# Notes on a Designed Minibinder Against a GYD Domain-Containing Protein

The target is a GYD domain-containing protein from Bacillus, possibly a single domain of it.

Target sequence: MQKYILLAKFNREGNVNIKNISERFSNLHKNYERFGGRILTAYAIVGEYDMVITFEAPDILAVKKIDLAGKLPGMVETKIFPLLDMGEFQQLVTEI

Starting binder, 89 residues: NKEEEDKMWLKPMFAFIVAQIIKILGREILLKVLKEFLEALEKALENGEKEVEFGASSNGKSINIDLKLSKKVLKKFIKIVKEQIEELS

In silico complex, binder last:
């Protein structure tokens, strides 16, 4: 299982209408689990991005399925990056 | 358990709502908008309504939110919203 960070940005133009948000958030964990993933943390951001989720997933195909299947209303962009903890990063550096 | 399960998604959902209020309407009116939101939630609880529709606008911009929550979940959500309002006050 590899760790990932997802950053999401939502449309801010005009008037915003958020329908069925309770259903979408109540199913958020199940969407990740459906594809073999697991949410570790979730936060709102006040900045260029609006939301951040850290999660685990078995492979990149699972990550892509989670991303595509988990779109919230008005979501215009997601960025997903693999994570290494600082211990893993330090070990990697010693091997090069 | 159900209580931890509800907290796992209610708090992120509320955080998302707060972020949208700030970005669309502005940080300056957040407390006012949250108090109005709480009133809408409490009214729905009193009336036995599962669907909560809430709207706010400022300077020609608006946000509309549609929630469907059971009575039990709505009570928990009201508590989360109240705690945030108290912290901002």
């Amino acid at each position: 299982m590899q760790k990932y960070i997802l950053l999401a940005k939502f449309n801010r133009e005009g008037n915003v209408n958020i329908k069925n948000i309770s259903e979408r958030f109540s199913n958020l964990h199940k969407n990740y689990e459906r594809f073999g993933g697991r949410i570790l943390t979730a936060y709102a951001i006040v900045g260029e991005y609006d939301m951040v989720i850290t999660f685990e997933a078995p492979d990149i195909l699972a990550v892509k399925k989670i991303d595509l299947a988990g779109k919230l209303p008005g979501m215009v962009e997601t960025k997903i990056f693999p994570l290494l903890d600082m211990g893993e990063f330090q070990q990697l550096v010693t091997e090069i | 358990n159900k209580e931890e399960e509800d907290k796992m998604w209610l708090k992120p959902m509320f955080a998302f709502i707060v972020a949208q209020i700030i970005k669309i309407l502005g940080r300056e009116i957040l407390l006012k908008v949250l108090k109005e939101f709480l009133e809408a939630l409490e009214k729905a609880l009193e009336n036995g309504e599962k669907e909560v529709e809430f709207g706010a606008s400022s300077n020609g911009k608006s946000i509309n939110i549609d929630l469907k929550l059971s009575k039990k979940v709505l009570k928990k959500f009201i508590k989360i919203v109240k705690e945030q309002i108290e912290e901002l006050s």

Every structure here is a computed model, and the verdicts on binding come from scoring the interfaces in those models, not from measurement.

## The middle of helix 1

The first mutant carried one change in the binder's helix 1, Phe16Gly. Predicted affinity fell sharply, and the starting design stayed the incumbent. Phe16 had rested against the target's Phe10, Ile18, Ile21 and Phe25, a greasy, partly aromatic patch. With glycine, the model could no longer place the binder reliably. The likely reason is that glycine has no side chain to cover that patch.

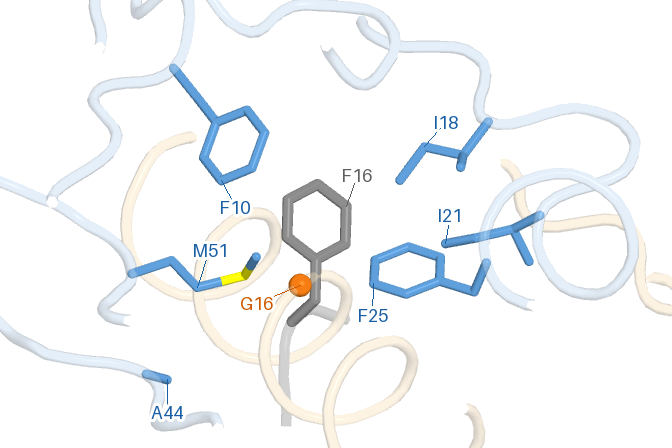
Close-up of Phe16Gly, with the old side chain in gray, the new one in orange and the target's Phe10, Ile18, Ile21, Phe25, Ala44 and Met51 in blue. Here and below, any dashes link polar atoms that lie close in one sampled model; a bond that most other predictions lack is treated as absent in the text.

The next mutant combined Phe16Leu and Lys23Ala in helix 1 with Leu67Lys in strand 2. The predicted effect was strongly negative, and the incumbent stood. Again there was no trustworthy placement, so the new contacts can't be read. In the incumbent, Lys23 formed a salt bridge with the target's Asp50, and Leu67 sat against its Ile21. A charged lysine facing Ile21 may have hurt, but the three changes came together and none can be singled out.

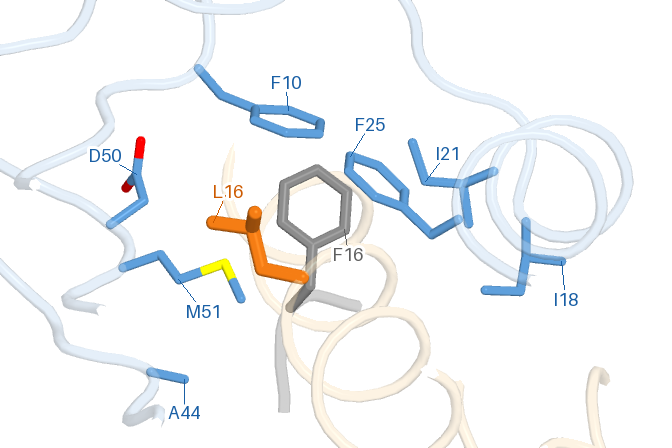
Close-up of Phe16Leu, with the target's Phe10, Ile18, Ile21, Phe25, Ala44, Asp50 and Met51.

## Position 23, beside the target's loop

Lys23 sits late in helix 1, where it touched the target's Arg12 and Asp50. Besides its salt bridge with Asp50, its side chain hydrogen-bonded to the backbone of Gly47, although its positive charge also lay close to that of Arg12.

The mutant Lys23His left predicted affinity about level, so the incumbent was kept. His23 still touched the target's Arg12, but the links to Asp50 and Gly47 were gone, and the binder's Ile22 lost its contact with the target's Val46. The contacts alone don't explain why so much could go at so little predicted cost.

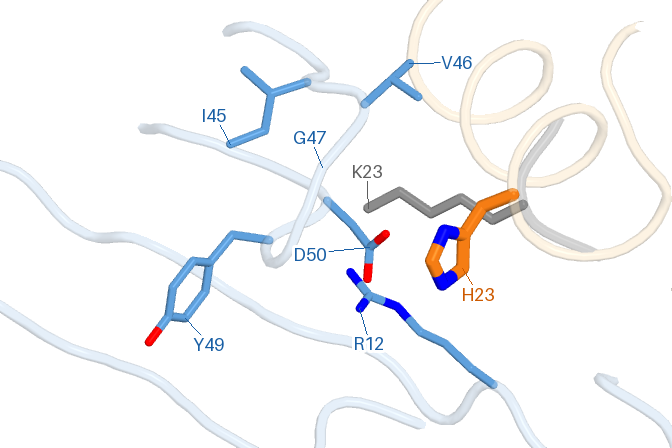
Close-up of Lys23His, with the target's Arg12, Ile45, Val46, Gly47, Tyr49 and Asp50.

Lys23Arg was tried next, and the modelled interaction was again about as strong as before; the incumbent did not change. Arg23 kept the salt bridge with the target's Asp50 and the contact with Arg12, including the closeness of like charges. Its side-chain hydrogen bond moved from the backbone of Gly47 to that of Asn11. An even result probably reflects the unchanged positive charge.

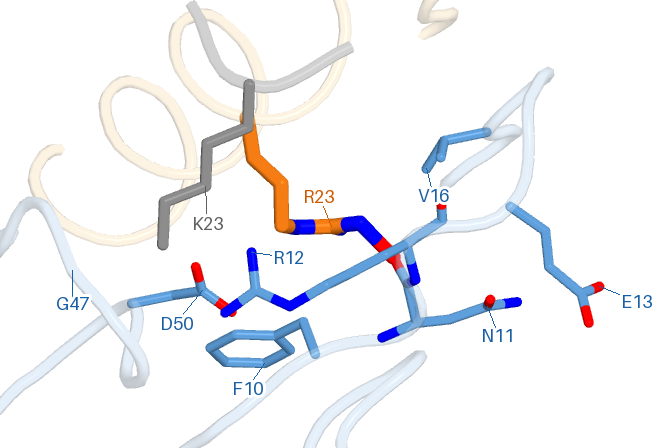
Close-up of Lys23Arg, with the target's Phe10, Asn11, Arg12, Glu13, Val16, Gly47 and Asp50.

With Lys23Gln, too, there was no clear shift in predicted affinity, and the incumbent remained. Gln23 gave up the salt bridge with the target's Asp50 and the contact with Arg12, kept the side-chain hydrogen bond to the backbone of Gly47, and newly touched Val46. Losing the charge also took away the crowding with Arg12, so gain and loss may have roughly cancelled.

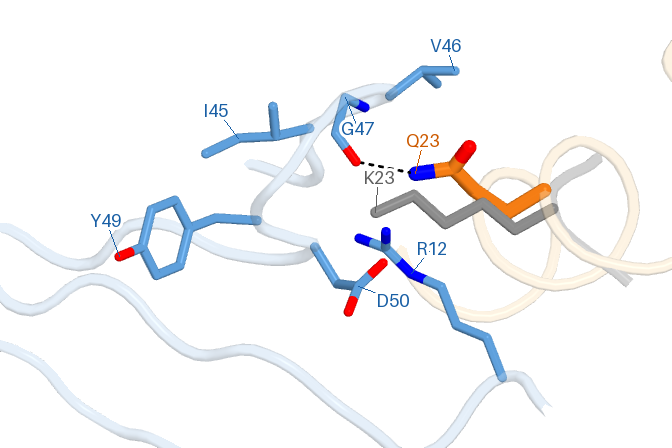
Close-up of Lys23Gln, with the target's Arg12, Ile45, Val46, Gly47, Tyr49 and Asp50.

## The pairing strand

Strand 2 of the binder runs alongside the target, largely through backbone hydrogen bonds. The mutant here was Asp66Ala. Predicted affinity rose, and this design became the incumbent. Asp66 had paired through its backbone with the target's Ile18 and Asn20; Ala66 paired with Ile18 and Ile21, and its side chain touched Lys19. Elsewhere, Phe16 gained the target's Asp50 and Met51, Pro12 lost Ala42, Ile22 lost Val46, and Lys23 no longer sat so close to Arg12. The aspartate's charge had no partner among the contacts, so a small, neutral residue may simply suit this place better.

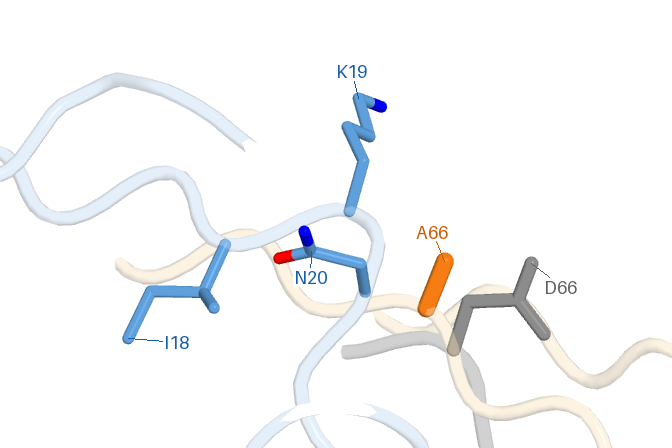
Close-up of Asp66Ala, with the target's Ile18, Lys19 and Asn20.

## Position 16 again

Phe16Ile was now made on the Ala66 design. Predicted affinity decreased, and the incumbent held. Ile16 kept the target's Phe10, Phe25 and Met51 and picked up Ala44, but lost Ile18, Ile21 and Asp50. The binder's Leu69 gained a contact with Ser22. Isoleucine is greasy but smaller than phenylalanine and has no ring, which probably left the patch less well covered.

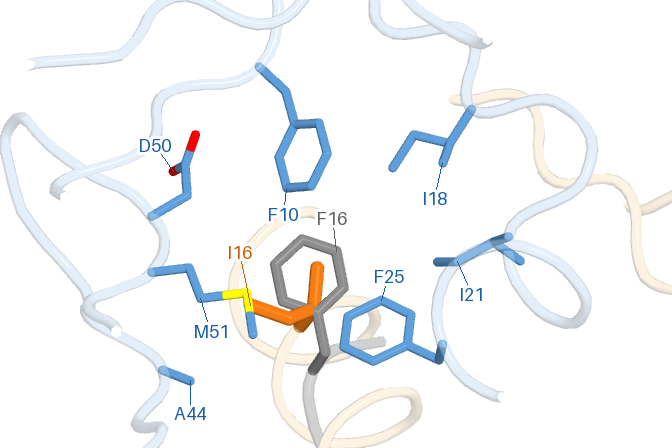
Close-up of Phe16Ile, with the target's Phe10, Ile18, Ile21, Phe25, Ala44, Asp50 and Met51.

## Side chains along strand 2

Ile63Lys came next, and the predicted effect was close to neutral, so the incumbent stayed. Ile63 had only grazed the target's Val16, whereas Lys63 made firmer contact with both Val16 and Ile18. Against that, Ile24 lost its contact with Val16, and Ser62 lost its backbone pairing with the same residue. These gains and losses may have balanced.

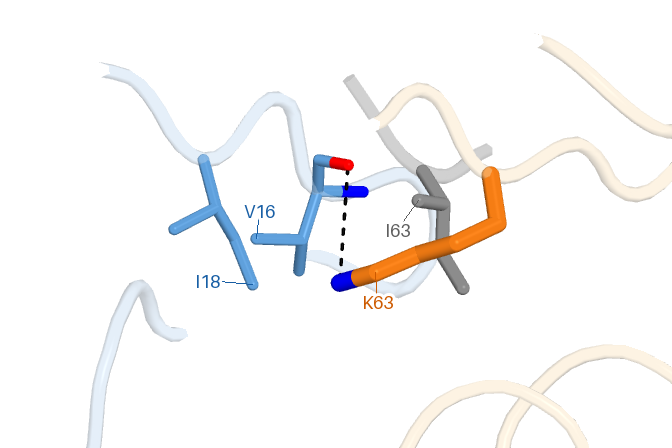
Close-up of Ile63Lys, with the target's Val16 and Ile18.

Another mutant joined Ile65Val and Ala66Leu in strand 2 to Leu69Gln in the loop just after it. The modelled interaction got weaker, and the incumbent was retained. Val65 lightly met the target's Ile18 and Ile21, where Ile65 had met only Ile18. Leu66 still touched Lys19 and paired with Ile18, but no longer with Ile21. Position 69 made only a light contact with Ser22 before and after, and the backbone of Ser62 lost its hydrogen bond to Asn15. The bulkier Leu66 may have disturbed the pairing, though the trio can't be separated.

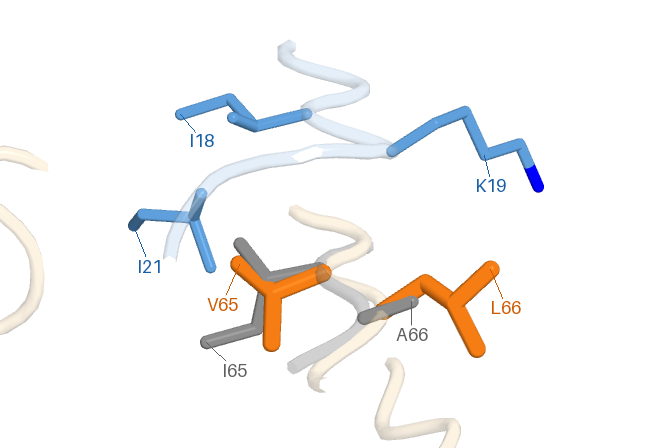
Close-up of Ala66Leu and Ile65Val, with the target's Ile18, Lys19 and Ile21.

Ser62Glu, Ile65Asn and Leu67Ile were then changed together, all in strand 2. Predicted affinity dropped steeply, leaving the incumbent in place. Ser62 had paired through its backbone with the target's Gly14 and Val16, and had hydrogen-bonded to Asn15 through both backbone and side chain. Leu67 had leaned on Ile21. The mutant gave no dependable placement. Swapping a small serine for a larger, charged glutamate is one plausible cause, but not an isolated one.

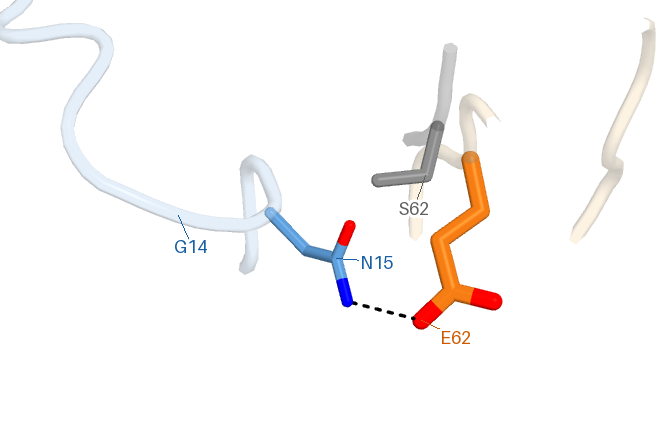
Close-up of Ser62Glu, with the target's Gly14 and Asn15.

## The face of helix 1

Met13Phe, Phe16Leu and Ile24Thr made up the next mutant, all in helix 1. The predicted effect was severely negative, and the incumbent stood. Met13 had covered the target's Ile21, Ser22 and Phe25, Phe16 its wide greasy patch, and Ile24 the target's Asn11, Gly14 and Val16. No reliable placement survived. Reduced greasy surface at 16 and 24 is a possible reason, with the blame still shared among three changes.

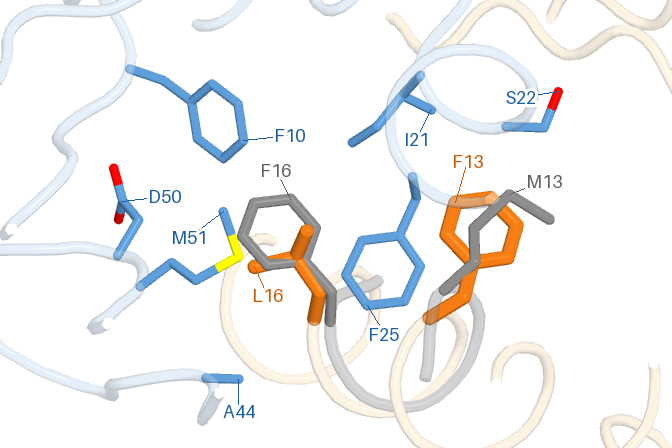
Close-up of Phe16Leu and Met13Phe, with the target's Phe10, Ile21, Ser22, Phe25, Ala44, Asp50 and Met51.

Near the start of the helix, Trp9Arg was tested alone. Predicted affinity fell heavily, and the incumbent was unchanged. Trp9 had spread over the target's Ser22, Phe25 and Ser26; Arg9 reached only Ser26. Leu69 gained Ser22, which did not make up for it. Replacing a large aromatic with a charged chain probably cost the contact with Phe25.

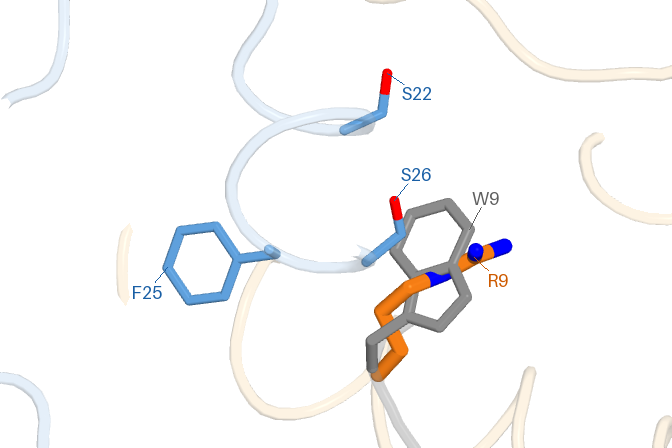
Close-up of Trp9Arg, with the target's Ser22, Phe25 and Ser26.

One turn further along, the change was Pro12Gln. This time the predicted effect was positive, and the mutant became the incumbent. Both residues touched the target's Phe25. Leu69 gained Ser22, while Phe16 lost Met51. Such small differences don't explain the improvement.

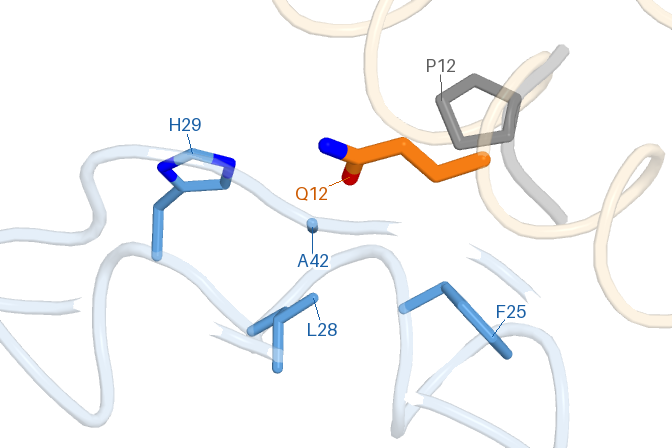
Close-up of Pro12Gln, with the target's Phe25, Leu28, His29 and Ala42.

## Helix 1 together with more distant positions

The next mutant held Phe14Leu and Lys23Tyr in helix 1, plus Val73Gln in helix 3. Its predicted affinity was lower, so the incumbent remained. Positions 14 and 73 had no steady contact with the target before or after. Lys23 had hydrogen-bonded to the backbone of Gly47 and Tyr49 and bridged to Asp50; Tyr23 instead lay against Arg12, Val46 and Gly47. Ile22 gained Val46 and Ile63 gained Val16, while Gln20 lost Asp50, Ile24 lost Asn11 and Leu69 lost Ser22. The contacts don't show which change was responsible.

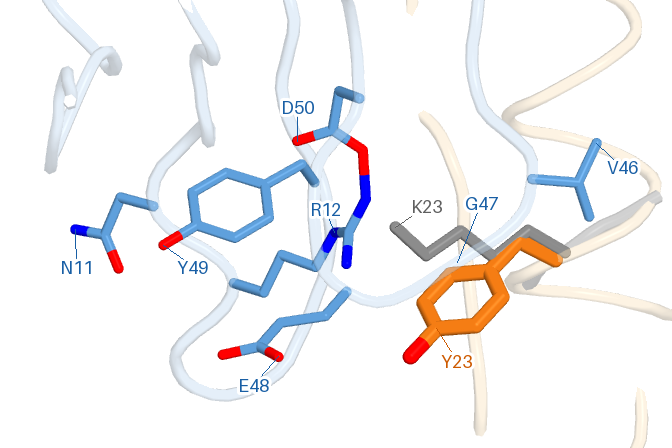
Close-up of Lys23Tyr, with the target's Asn11, Arg12, Val46, Gly47, Glu48, Tyr49 and Asp50.

Met8Asp and Gln12Leu in helix 1 were combined with Ser62Ala in strand 2. Overall, predicted affinity barely moved, and the incumbent was kept. Asp8 lost Met8's contact with the target's His29. Leu12 touched Phe25, Ala42, Tyr43 and Met51, far more than Gln12 had. Ala62 lost the side-chain hydrogen bond to Asn15 and the pairing with Gly14, but kept its other backbone bonds. Greasy contact gained at 12 may have offset losses at 8 and 62.

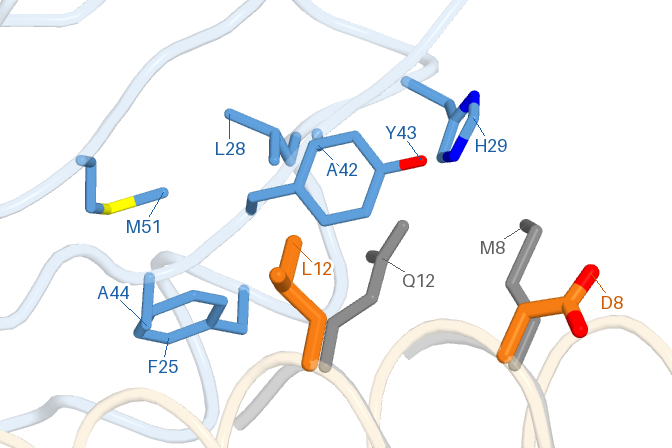
Close-up of Gln12Leu and Met8Asp, with the target's Phe25, Leu28, His29, Ala42, Tyr43, Ala44 and Met51.

Gln12Glu and Lys23Tyr in helix 1 were then paired with Lys75Glu in helix 3. The modelled interaction got stronger, and this mutant became the incumbent. Glu12 kept the target's Phe25 and added a hydrogen bond to His29. Tyr23 touched Arg12, Val46, Gly47 and Glu48. Position 75 had no steady contact either way. Phe16 regained Met51, Ile22 met Val46, and Ile24 traded Asn11 for Arg12. The polar partnership with His29 may have helped, but the credit can't be divided, especially as Lys23Tyr had also appeared in a weaker mutant.

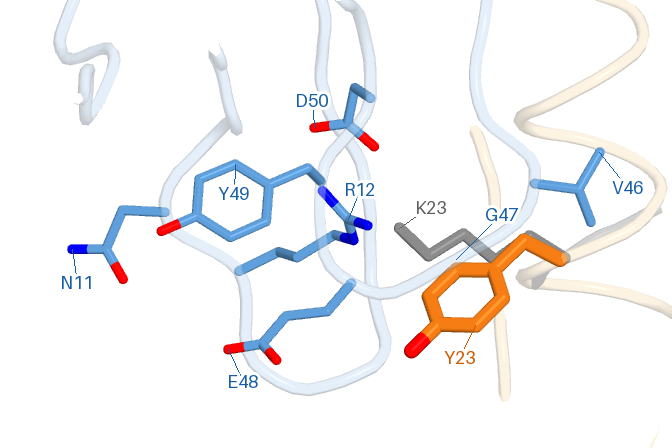
Close-up of Lys23Tyr, with the target's Asn11, Arg12, Val46, Gly47, Glu48, Tyr49 and Asp50.

## Helix 1 and strand 2 together

Met13Phe and Ile24Arg in helix 1 were joined by Ile63Leu in strand 2. Predicted affinity declined, and the incumbent was not replaced. Phe13 touched the same target residues as Met13, and Leu63 met Val16 more firmly than Ile63. Arg24 hydrogen-bonded to the backbone of Arg12, yet placed its positive charge near that residue's own. Ile17 and Leu67 both lost Ile21, and Ser62's backbone lost Asn15. Repulsion between the two arginines is a plausible contributor, not a proven one.

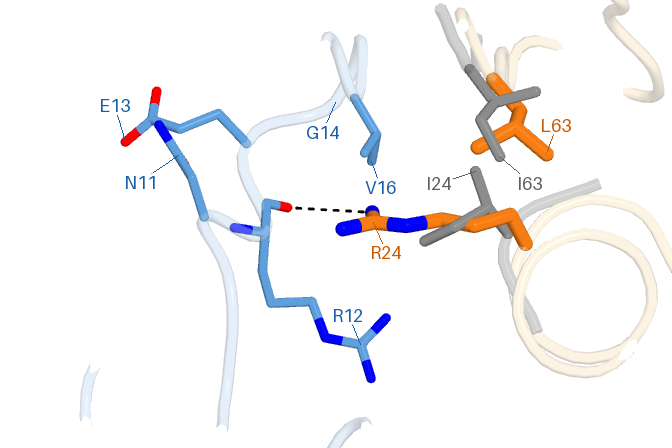
Close-up of Ile24Arg and Ile63Leu, with the target's Asn11, Arg12, Glu13, Gly14 and Val16.

## The resulting design

The best design overall was therefore the one carrying Pro12Glu, Lys23Tyr, Asp66Ala and Lys75Glu relative to the start. Its predicted affinity was far higher than the starting design's, and its modelled placement was confident.

Final binder: NKEEEDKMWLKEMFAFIVAQIIYILGREILLKVLKEFLEALEKALENGEKEVEFGASSNGKSINIALKLSKKVLEKFIKIVKEQIEELS

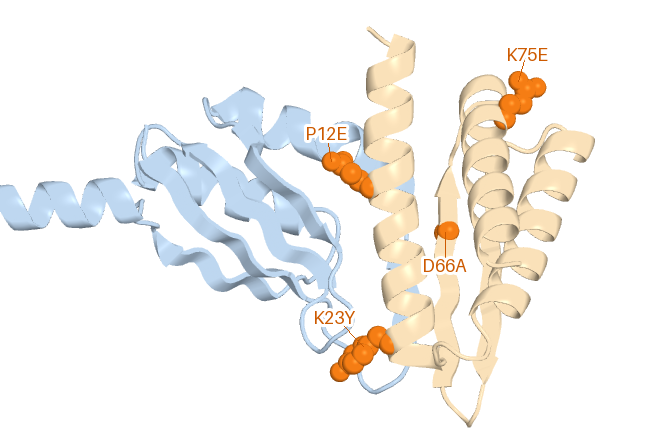
The whole final complex, with the target in pale blue, the binder in pale orange and the side chains that differ from the start as orange spheres.

## What this target wants from a binder

The predictions favor a greasy, aromatic face on helix 1, set against the target's Phe10, Ile18, Ile21 and Phe25. Position 16 wants phenylalanine: glycine and isoleucine each lowered predicted affinity alone, and leucine appeared only in mutants that failed badly. Position 9 wants its tryptophan, not a charge. Met13 and Ile24 are best kept, though their replacements were only tested in groups.

Position 12 favors a polar residue over proline. Glutamine helped alone; glutamate, which can reach the target's His29, helped only in company. Position 23 is forgiving: histidine, arginine and glutamine all matched lysine, and tyrosine's own effect remains unsettled.

Along strand 2, the backbone pairing with the target's Val16 and Ile18 deserves protection. Position 66 favors small, neutral alanine over aspartate, and leucine there came with a loss. Position 63 tolerated lysine. Leu67, against Ile21, is safest unchanged, and a bulky charge at 62 looks risky, though both lessons rest on combined changes.

Above all, the predictions advise against shrinking or charging the side chains that cover the greasy patch, and against adding positive charge at position 24, near Arg12.